The binder covered a patch of an NTP transferase domain-containing protein from Thermococcus sp. where a helix runs through a short loop into a strand. This surface mixes charged side chains with hydrophobic ones and exposed backbone.

Target sequence: MAMPKTAVILAAGLGTRMGGKPKGLLKVAGREILYRTMTLLQRNGVERFVIVTNERYAPLYREFLERHGFTAELVINPEPEKGNGHSLHLAKGTVSGKFVLVMSDHVYS

Starting nanobody (VHH) sequence: QVQLVESGGGSVQAGGSLRLSCAASGQTFRPQIWGWFRQAPGKEREGVAALYSYDGSTYYADSVKGRFTVSLDNAKNTVYLQMNSLKPEDTALYYCAANTRYLIGPRFPSIYAYWGQGTQVTVSA

Folding the sequences together gives this model.
């Protein structure tokens, strides 16, 4: 079965105890969790990334994406406390068709 | 009916300055990202500068940092590229590009949905 060409990454959670740094940008063995996820998805045929984040974290994700040469669309969730369902609802405003749903702070294999 | 129209190109001696403008037409067209690209003959198109409308953040290619400044006039829906200390290697056809989606990766042409026809900049030694 072919991998969808679009991935939606949910990244709006605040992670209140992490010193203001999103968990997906923490390094495991010298590489950010999100870097590993995005490169894995690209190897499996994903061409478009939509990252739902919040106003506080958006600049951090922008810097990360630019530093690694990724392209992506950012969607700002102004109410991150409403949880992942709201973030997904916002992403569906810009995504049509099939997509893979992933969490920014989860390690995939 | 969206159009991006560049202006301000021309010829200048090395060390001179030019200011490019890119006006966006369309009453509801409000870009979230504006980009400037250039292409010299025989070379690939390269991203030069970009501006995110959301927070005013900018991107510059290393070859132009400190010499070029991108700015936005929201009221006129117009982006500018101020080019100072011009060098012969800045000679190129300069393109304005934009997208209404909040796209990251400003140096990559693929994130821009709208393109101008370009304006020529020629810098003589």
């Amino acid at each position: 079965m072919a991998m969808p060409k679009t991935a939606v990454i949910l990244a709006a959670g605040l992670g209140t105890r992490m010193g203001g740094k999103p968990k997906g940008l923490l390094k495991v063995a010298g590489r950010e969790i999100l870097y590993r996820t995005m490169t894995l998805l690209q190897r499996n045929g994903v061409e478009r990334f939509v990252i739902v984040t919040n106003e506080r974290y958006a600049p951090l994700y922008r810097e990360f994406l630019e530093r690694h040469g990724f392209t992506a669309e950012l969607v700002i969730n102004p109410e991150p406390e409403k949880g992942n369902g709201h973030s997904l609802h916002l992403a569906k405003g810009t995504v049509s068709g099939k997509f893979v749903l992933v969490m920014s702070d989860h390690v995939y294999s | 009916q969206v159009q991006l129209v560049e202006s301000g190109g021309g010829s200048v001696q090395a060390g001179g300055s030019l200011r490019l403008s890119c006006a966006a037409s369309g009453q509801t067209f409000r870009p979230q990202i504006w980009g400037w690209f250039r292409q010299a003959p025989g070379k690939e198109r390269e991203g030069v500068a970009a501006l995110y409308s959301y927070d005013g953040s900018t991107y510059y290619a290393d070859s132009v940092k400190g010499r070029f400044t991108v700015s936005l006039d929201n009221a006129k829906n117009t982006v500018y590229l101020q080019m100072n200390s011009l060098k012969p290697e800045d000679t190129a056809l300069y393109y304005c590009a934009a997208n209404t989606r909040y796209l990251i990766g400003p140096r990559f042409p693929s994130i821009y949905a709208y393109w101008g026809q370009g304006t020529q900049v020629t810098v003589s030694a």

Residues are numbered sequentially along each chain, not by an antibody scheme. The binder's CDR2 faced target E55 and the helix residues R62 and E66, while CDR3 reached from that helix to the stretch from T71 to I76. All structures and effects on binding described here came from computation, and none from experiment.

## Candidate 1: G105S

G105S added a small side chain to CDR3, where the glycine had grazed target F70 and T71. Predicted affinity fell relative to the starting design, which was retained. The variant could not be placed reliably, but the position may have lacked room or needed glycine's backbone flexibility.

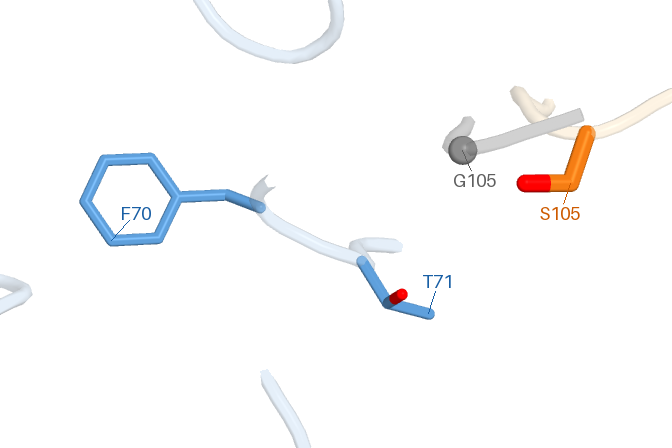
G105S beside target F70 and T71, with the old side chain gray, the new one orange and target residues blue. Each close-up shows one of several predicted models, with close polar atoms joined by dashes; the text follows the consensus of the predictions, so the two can differ.

## Candidate 2: Y102E

Y102E replaced a CDR3 tyrosine that hydrogen-bonded to target R62, paired backbones with L74 and lay against L74 and I76. The edit gave much looser predicted binding and was dropped. No dependable bound structure emerged, though glutamate was probably a poor substitute for a ring on that hydrophobic surface.

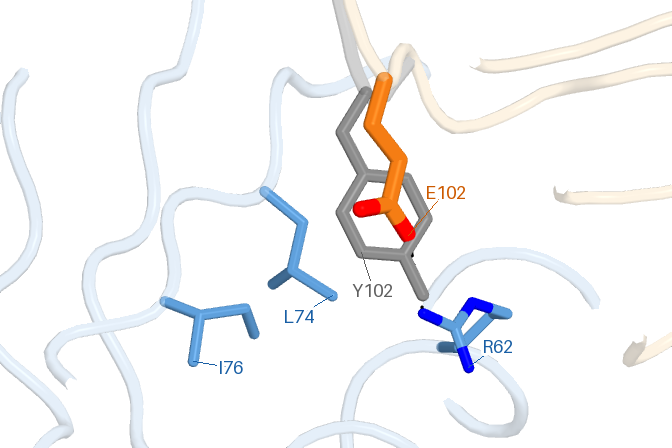
Y102E with target R62, L74 and I76.

## Candidate 3: I111H

I111H changed a CDR3 isoleucine that rested on target T71. The variant was predicted to associate far less readily than the starting design. Its placement was uncertain, but the more polar histidine may have spoiled a nonpolar contact or disturbed the loop's shape.

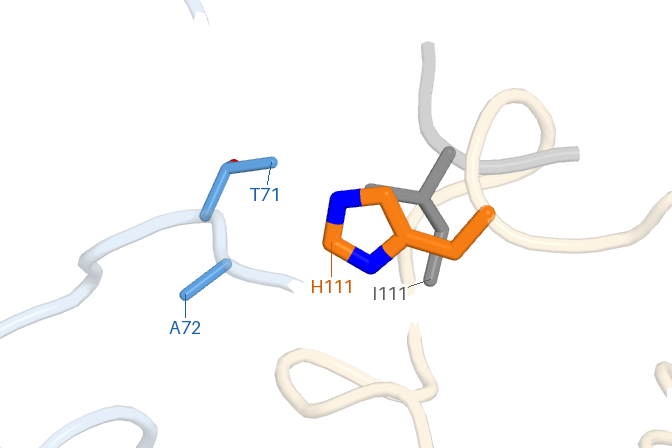
I111H with target T71 and A72.

## Candidate 4: G105Y

G105Y put an aromatic ring on the glycine that brushed target F70 and T71. It strongly destabilized the modelled complex and was discarded. No trustworthy contacts could be read, although tyrosine faring worse than serine suggested crowding.

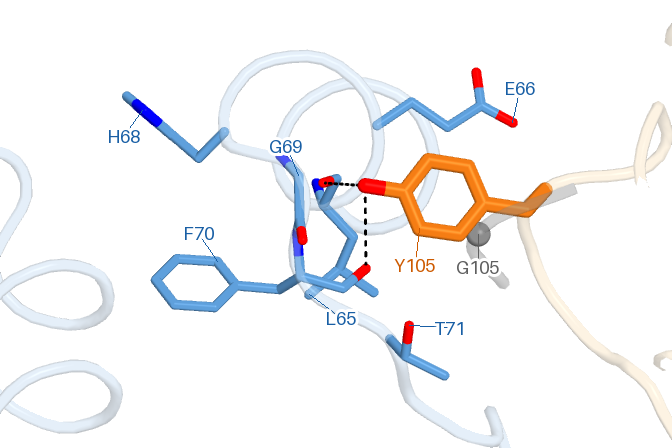
G105Y with target L65, E66 and H68 through T71.

## Candidate 5: Y102F

Y102F removed only the hydroxyl from the tyrosine that contacted target R62, L74 and I76. Against the starting design, it was predicted to make a poorer binder. The bound arrangement was unclear. The hydroxyl likely mattered for the bond to R62, while the smaller loss than with glutamate suggested that the ring contributed too.

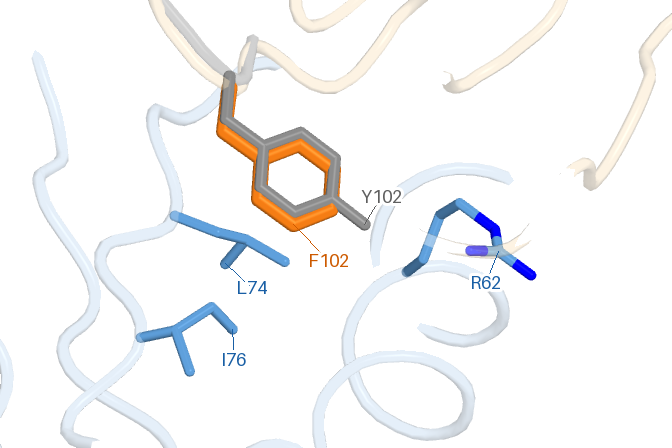
Y102F with target R62, L74 and I76.

## Candidate 6: I104D

I104D replaced a CDR3 isoleucine that nestled among target R62, L65 and L74 and shared a backbone hydrogen bond with A72. Predicted affinity fell sharply, so the isoleucine stayed. The variant had no convincing fit, plausibly because burying a charge between leucines is costly.

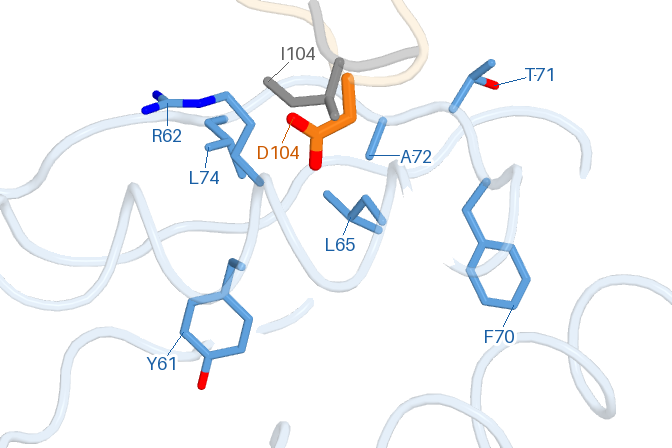
I104D laid onto the earlier design's pose, with target residues including R62, L65, A72 and L74.

## Candidate 7: S57E

S57E placed an acid in CDR2, where serine had hydrogen-bonded to target R62. Predicted binding held about steady, and the edit was not kept. The glutamate leaned on R62 without forming a salt bridge, and binder Y54 lost its packing against target E55. These changes may have roughly cancelled.

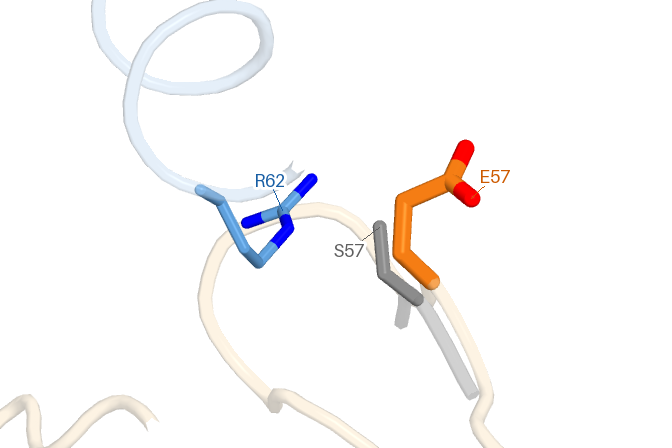
S57E with target R62.

## Candidate 8: Y54R

Y54R exchanged a CDR2 tyrosine that lay against target E55 and hydrogen-bonded to it. The variant was predicted to associate more readily than the starting design and became the best design so far. The arginine formed a salt bridge with E55, so charge pairing was the likely source of the gain.

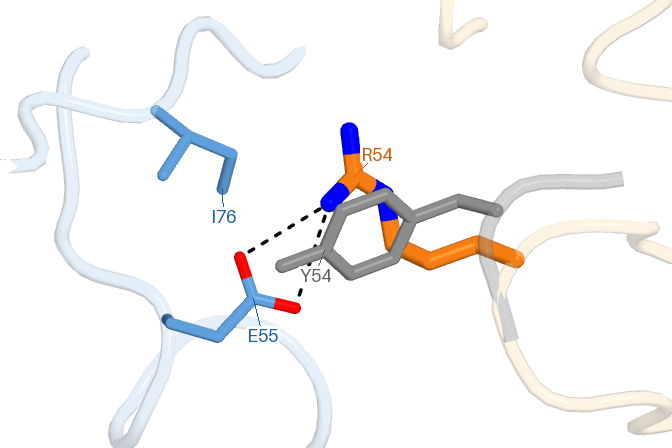
Y54R with target E55 and I76.

## Candidate 9: R54W

R54W swapped that arginine, paired with target E55, for tryptophan. It greatly destabilized the modelled complex relative to the best design so far. The ring settled against target P59, a contact that apparently could not replace the salt bridge.

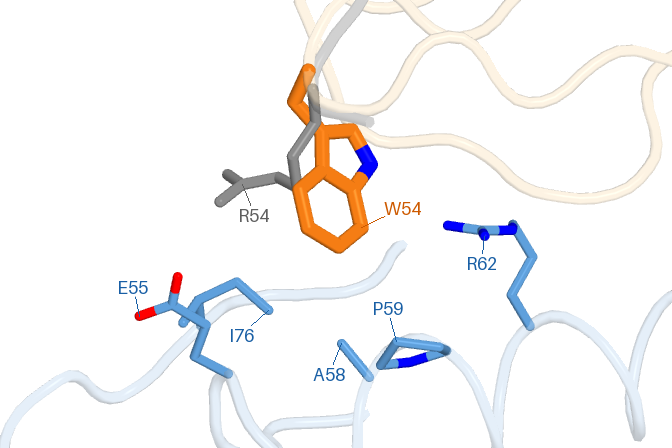
R54W with target E55, A58, P59, R62 and I76.

## Candidate 10: R54S

R54S put a short polar residue in place of the arginine that reached target E55. The predicted result was a poorer binder, so R54 was retained. Serine made no lasting target contact and was probably too short. Its milder penalty hinted that tryptophan's bulk had carried an extra cost.

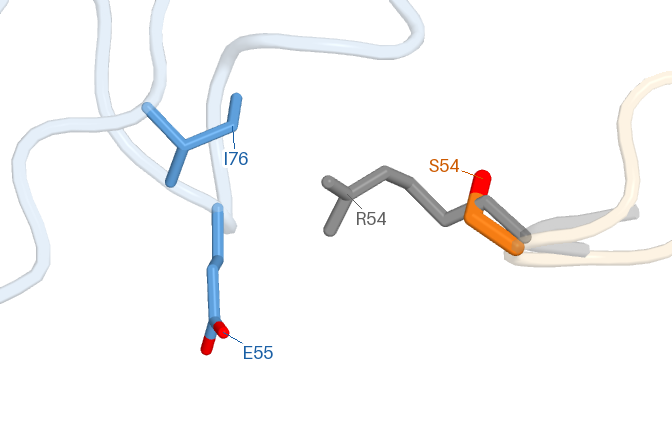
R54S with target E55 and I76.

## Candidate 11: R107T

R107T removed a CDR3 arginine that only skimmed target G69. Predicted affinity stayed about level with the best design so far, and the edit was not carried forward. Threonine had no consistent partner on the target, suggesting that this side chain contributed little to the interface.

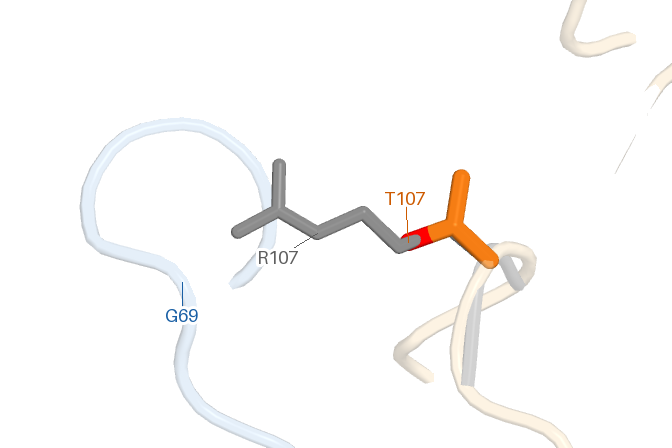
R107T with target G69.

## Candidate 12: Y102T

Y102T substituted a small branched residue for the tyrosine spanning target R62, L74 and I76. Predicted binding was much looser, and tyrosine was kept. The complex could not be modelled with confidence. Threonine has a hydroxyl but presumably lacked the ring's reach and packing surface.

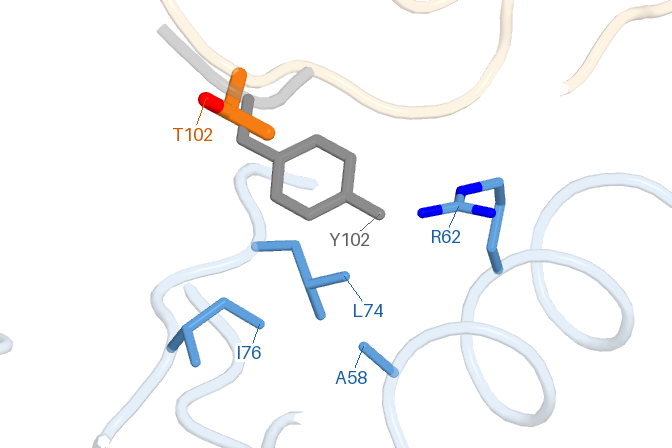
Y102T with target A58, R62, L74 and I76.

## Candidate 13: S57D

S57D changed a serine that, in the best design so far, made only glancing contact with target R62. The variant was predicted to associate about as readily and was not adopted. Aspartate did form a salt bridge with R62. It may have added little because binder D55 had already paired with that arginine in the starting design.

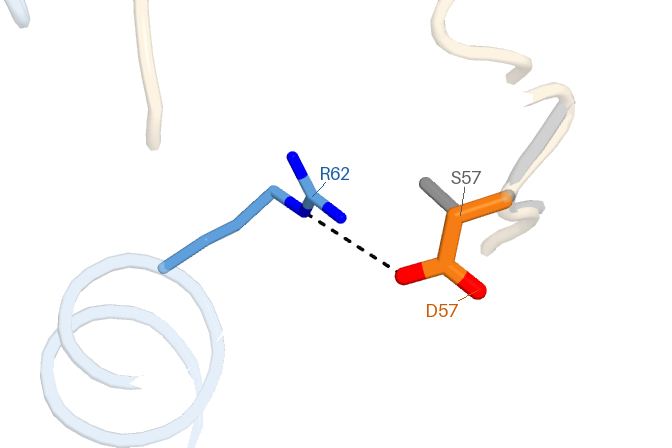
S57D with target R62.

## Candidate 14: F108R

F108R replaced a CDR3 phenylalanine that sat against target T71. It stabilized the modelled complex and joined Y54R in the best design so far. The arginine hydrogen-bonded to T71 and the backbone of G69, so a donor seemed to suit this target loop. Elsewhere, binder Y59 gained a hydrogen bond to target R62, and binder I104 gained packing against target A72. Binder Y52 lost its bond to target E66, and binder I111 its contact with T71, so the benefit may not have been purely local.

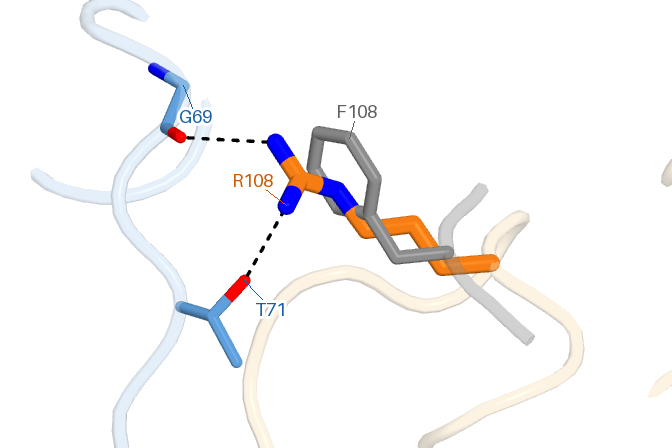
F108R with target G69 and T71.

## Candidate 15: P106F

P106F exchanged a CDR3 proline that rested on target E66. It was predicted to make a far better binder and was carried forward. Phenylalanine kept the packing, and its backbone hydrogen-bonded to E66. Binder Y52 regained its bond to E66, and binder Y59 pressed against target R62. Proline has no amide hydrogen, so freeing a backbone donor probably helped, though the ring's own share was not isolated.

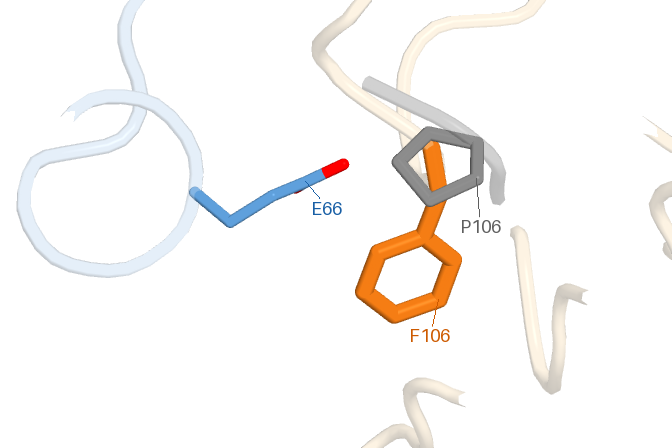
P106F with target E66.

## Candidate 16: I104W

I104W enlarged the isoleucine, which now touched target R62, L65, E66 and L74 while bonding to the A72 backbone. Predicted affinity fell far below that of the best design so far. No reliable binding geometry was found, and the space between helix and strand was probably too small for tryptophan.

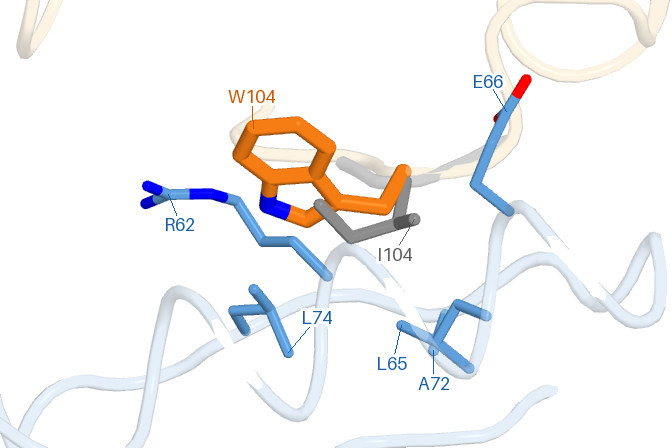
I104W with target R62, L65, E66, A72 and L74.

## Candidate 17: Y102D

Y102D introduced a short acid where tyrosine bonded to target R62 and covered L74 and I76. Predicted binding was much looser, and the edit was dropped. Aspartate formed a salt bridge with R62 and kept the backbone bond and packing with L74, but lost I76. Binder S57 and Y59 also lost their hydrogen bonds to R62. The new charge pair apparently could not offset these losses.

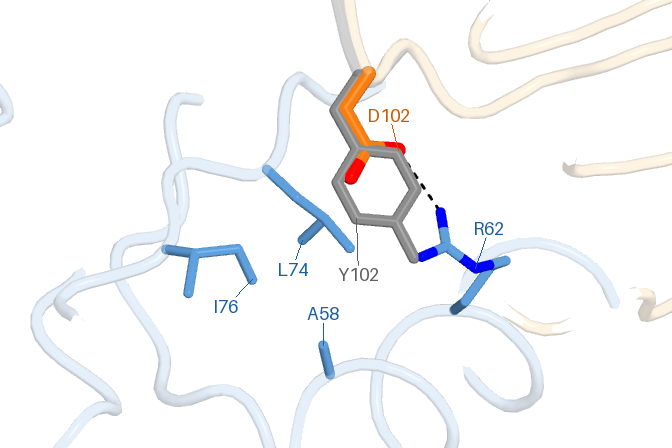
Y102D with target A58, R62, L74 and I76.

## Candidate 18: I104Y

I104Y put tyrosine in place of the isoleucine lodged among target R62, L65, E66 and L74. It was predicted to make a far poorer binder than the best design so far. Its position on the target remained unresolved, but as with tryptophan, the ring was likely too bulky.

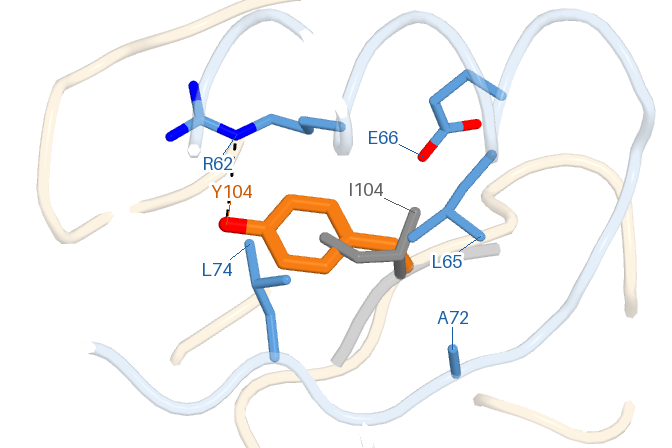
I104Y with target R62, L65, E66, A72 and L74.

## The resulting design

The best design overall combined Y54R, F108R and P106F. Its interface was modelled with confidence, and its predicted binding was far better than the starting design's.

Final sequence: QVQLVESGGGSVQAGGSLRLSCAASGQTFRPQIWGWFRQAPGKEREGVAALYSRDGSTYYADSVKGRFTVSLDNAKNTVYLQMNSLKPEDTALYYCAANTRYLIGFRRPSIYAYWGQGTQVTVSA

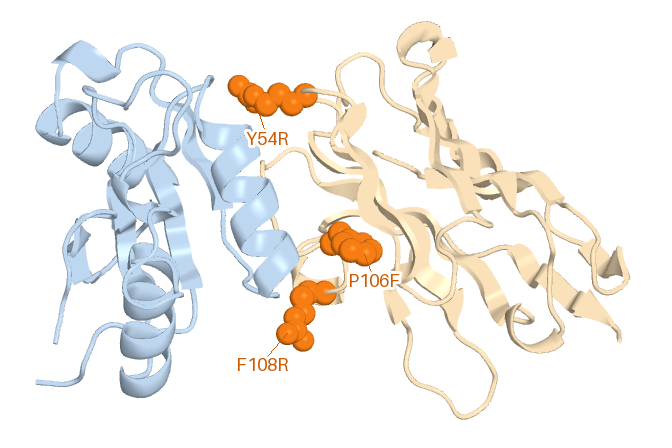
The whole final complex, with the target pale blue, the binder pale orange and side chains that differ from the start as orange spheres.

The predictions favored a CDR3 anchored by Y102 and I104, whose backbones paired with target L74 and A72. Position 102 appeared to need both ring and hydroxyl, and position 104 a medium-sized aliphatic side chain. Glycine did best at 105 and phenylalanine at 106, both bonding through their backbones to target E66. Arginine was preferred at 108 and isoleucine at 111. Both lay against target T71 in the final model, where the arginine's earlier hydrogen bonds were absent.

In CDR2, the predictions favored a long, positive side chain at 54 opposite target E55, while binder Y52, D55, S57 and Y59 surrounded target R62. An acid at binder position 57 or threonine at 107 made little difference. The choices to avoid, by these predictions, were tryptophan or serine at 54, loss of the tyrosine at 102, an acid or large ring at 104, added bulk at 105 and histidine at 111.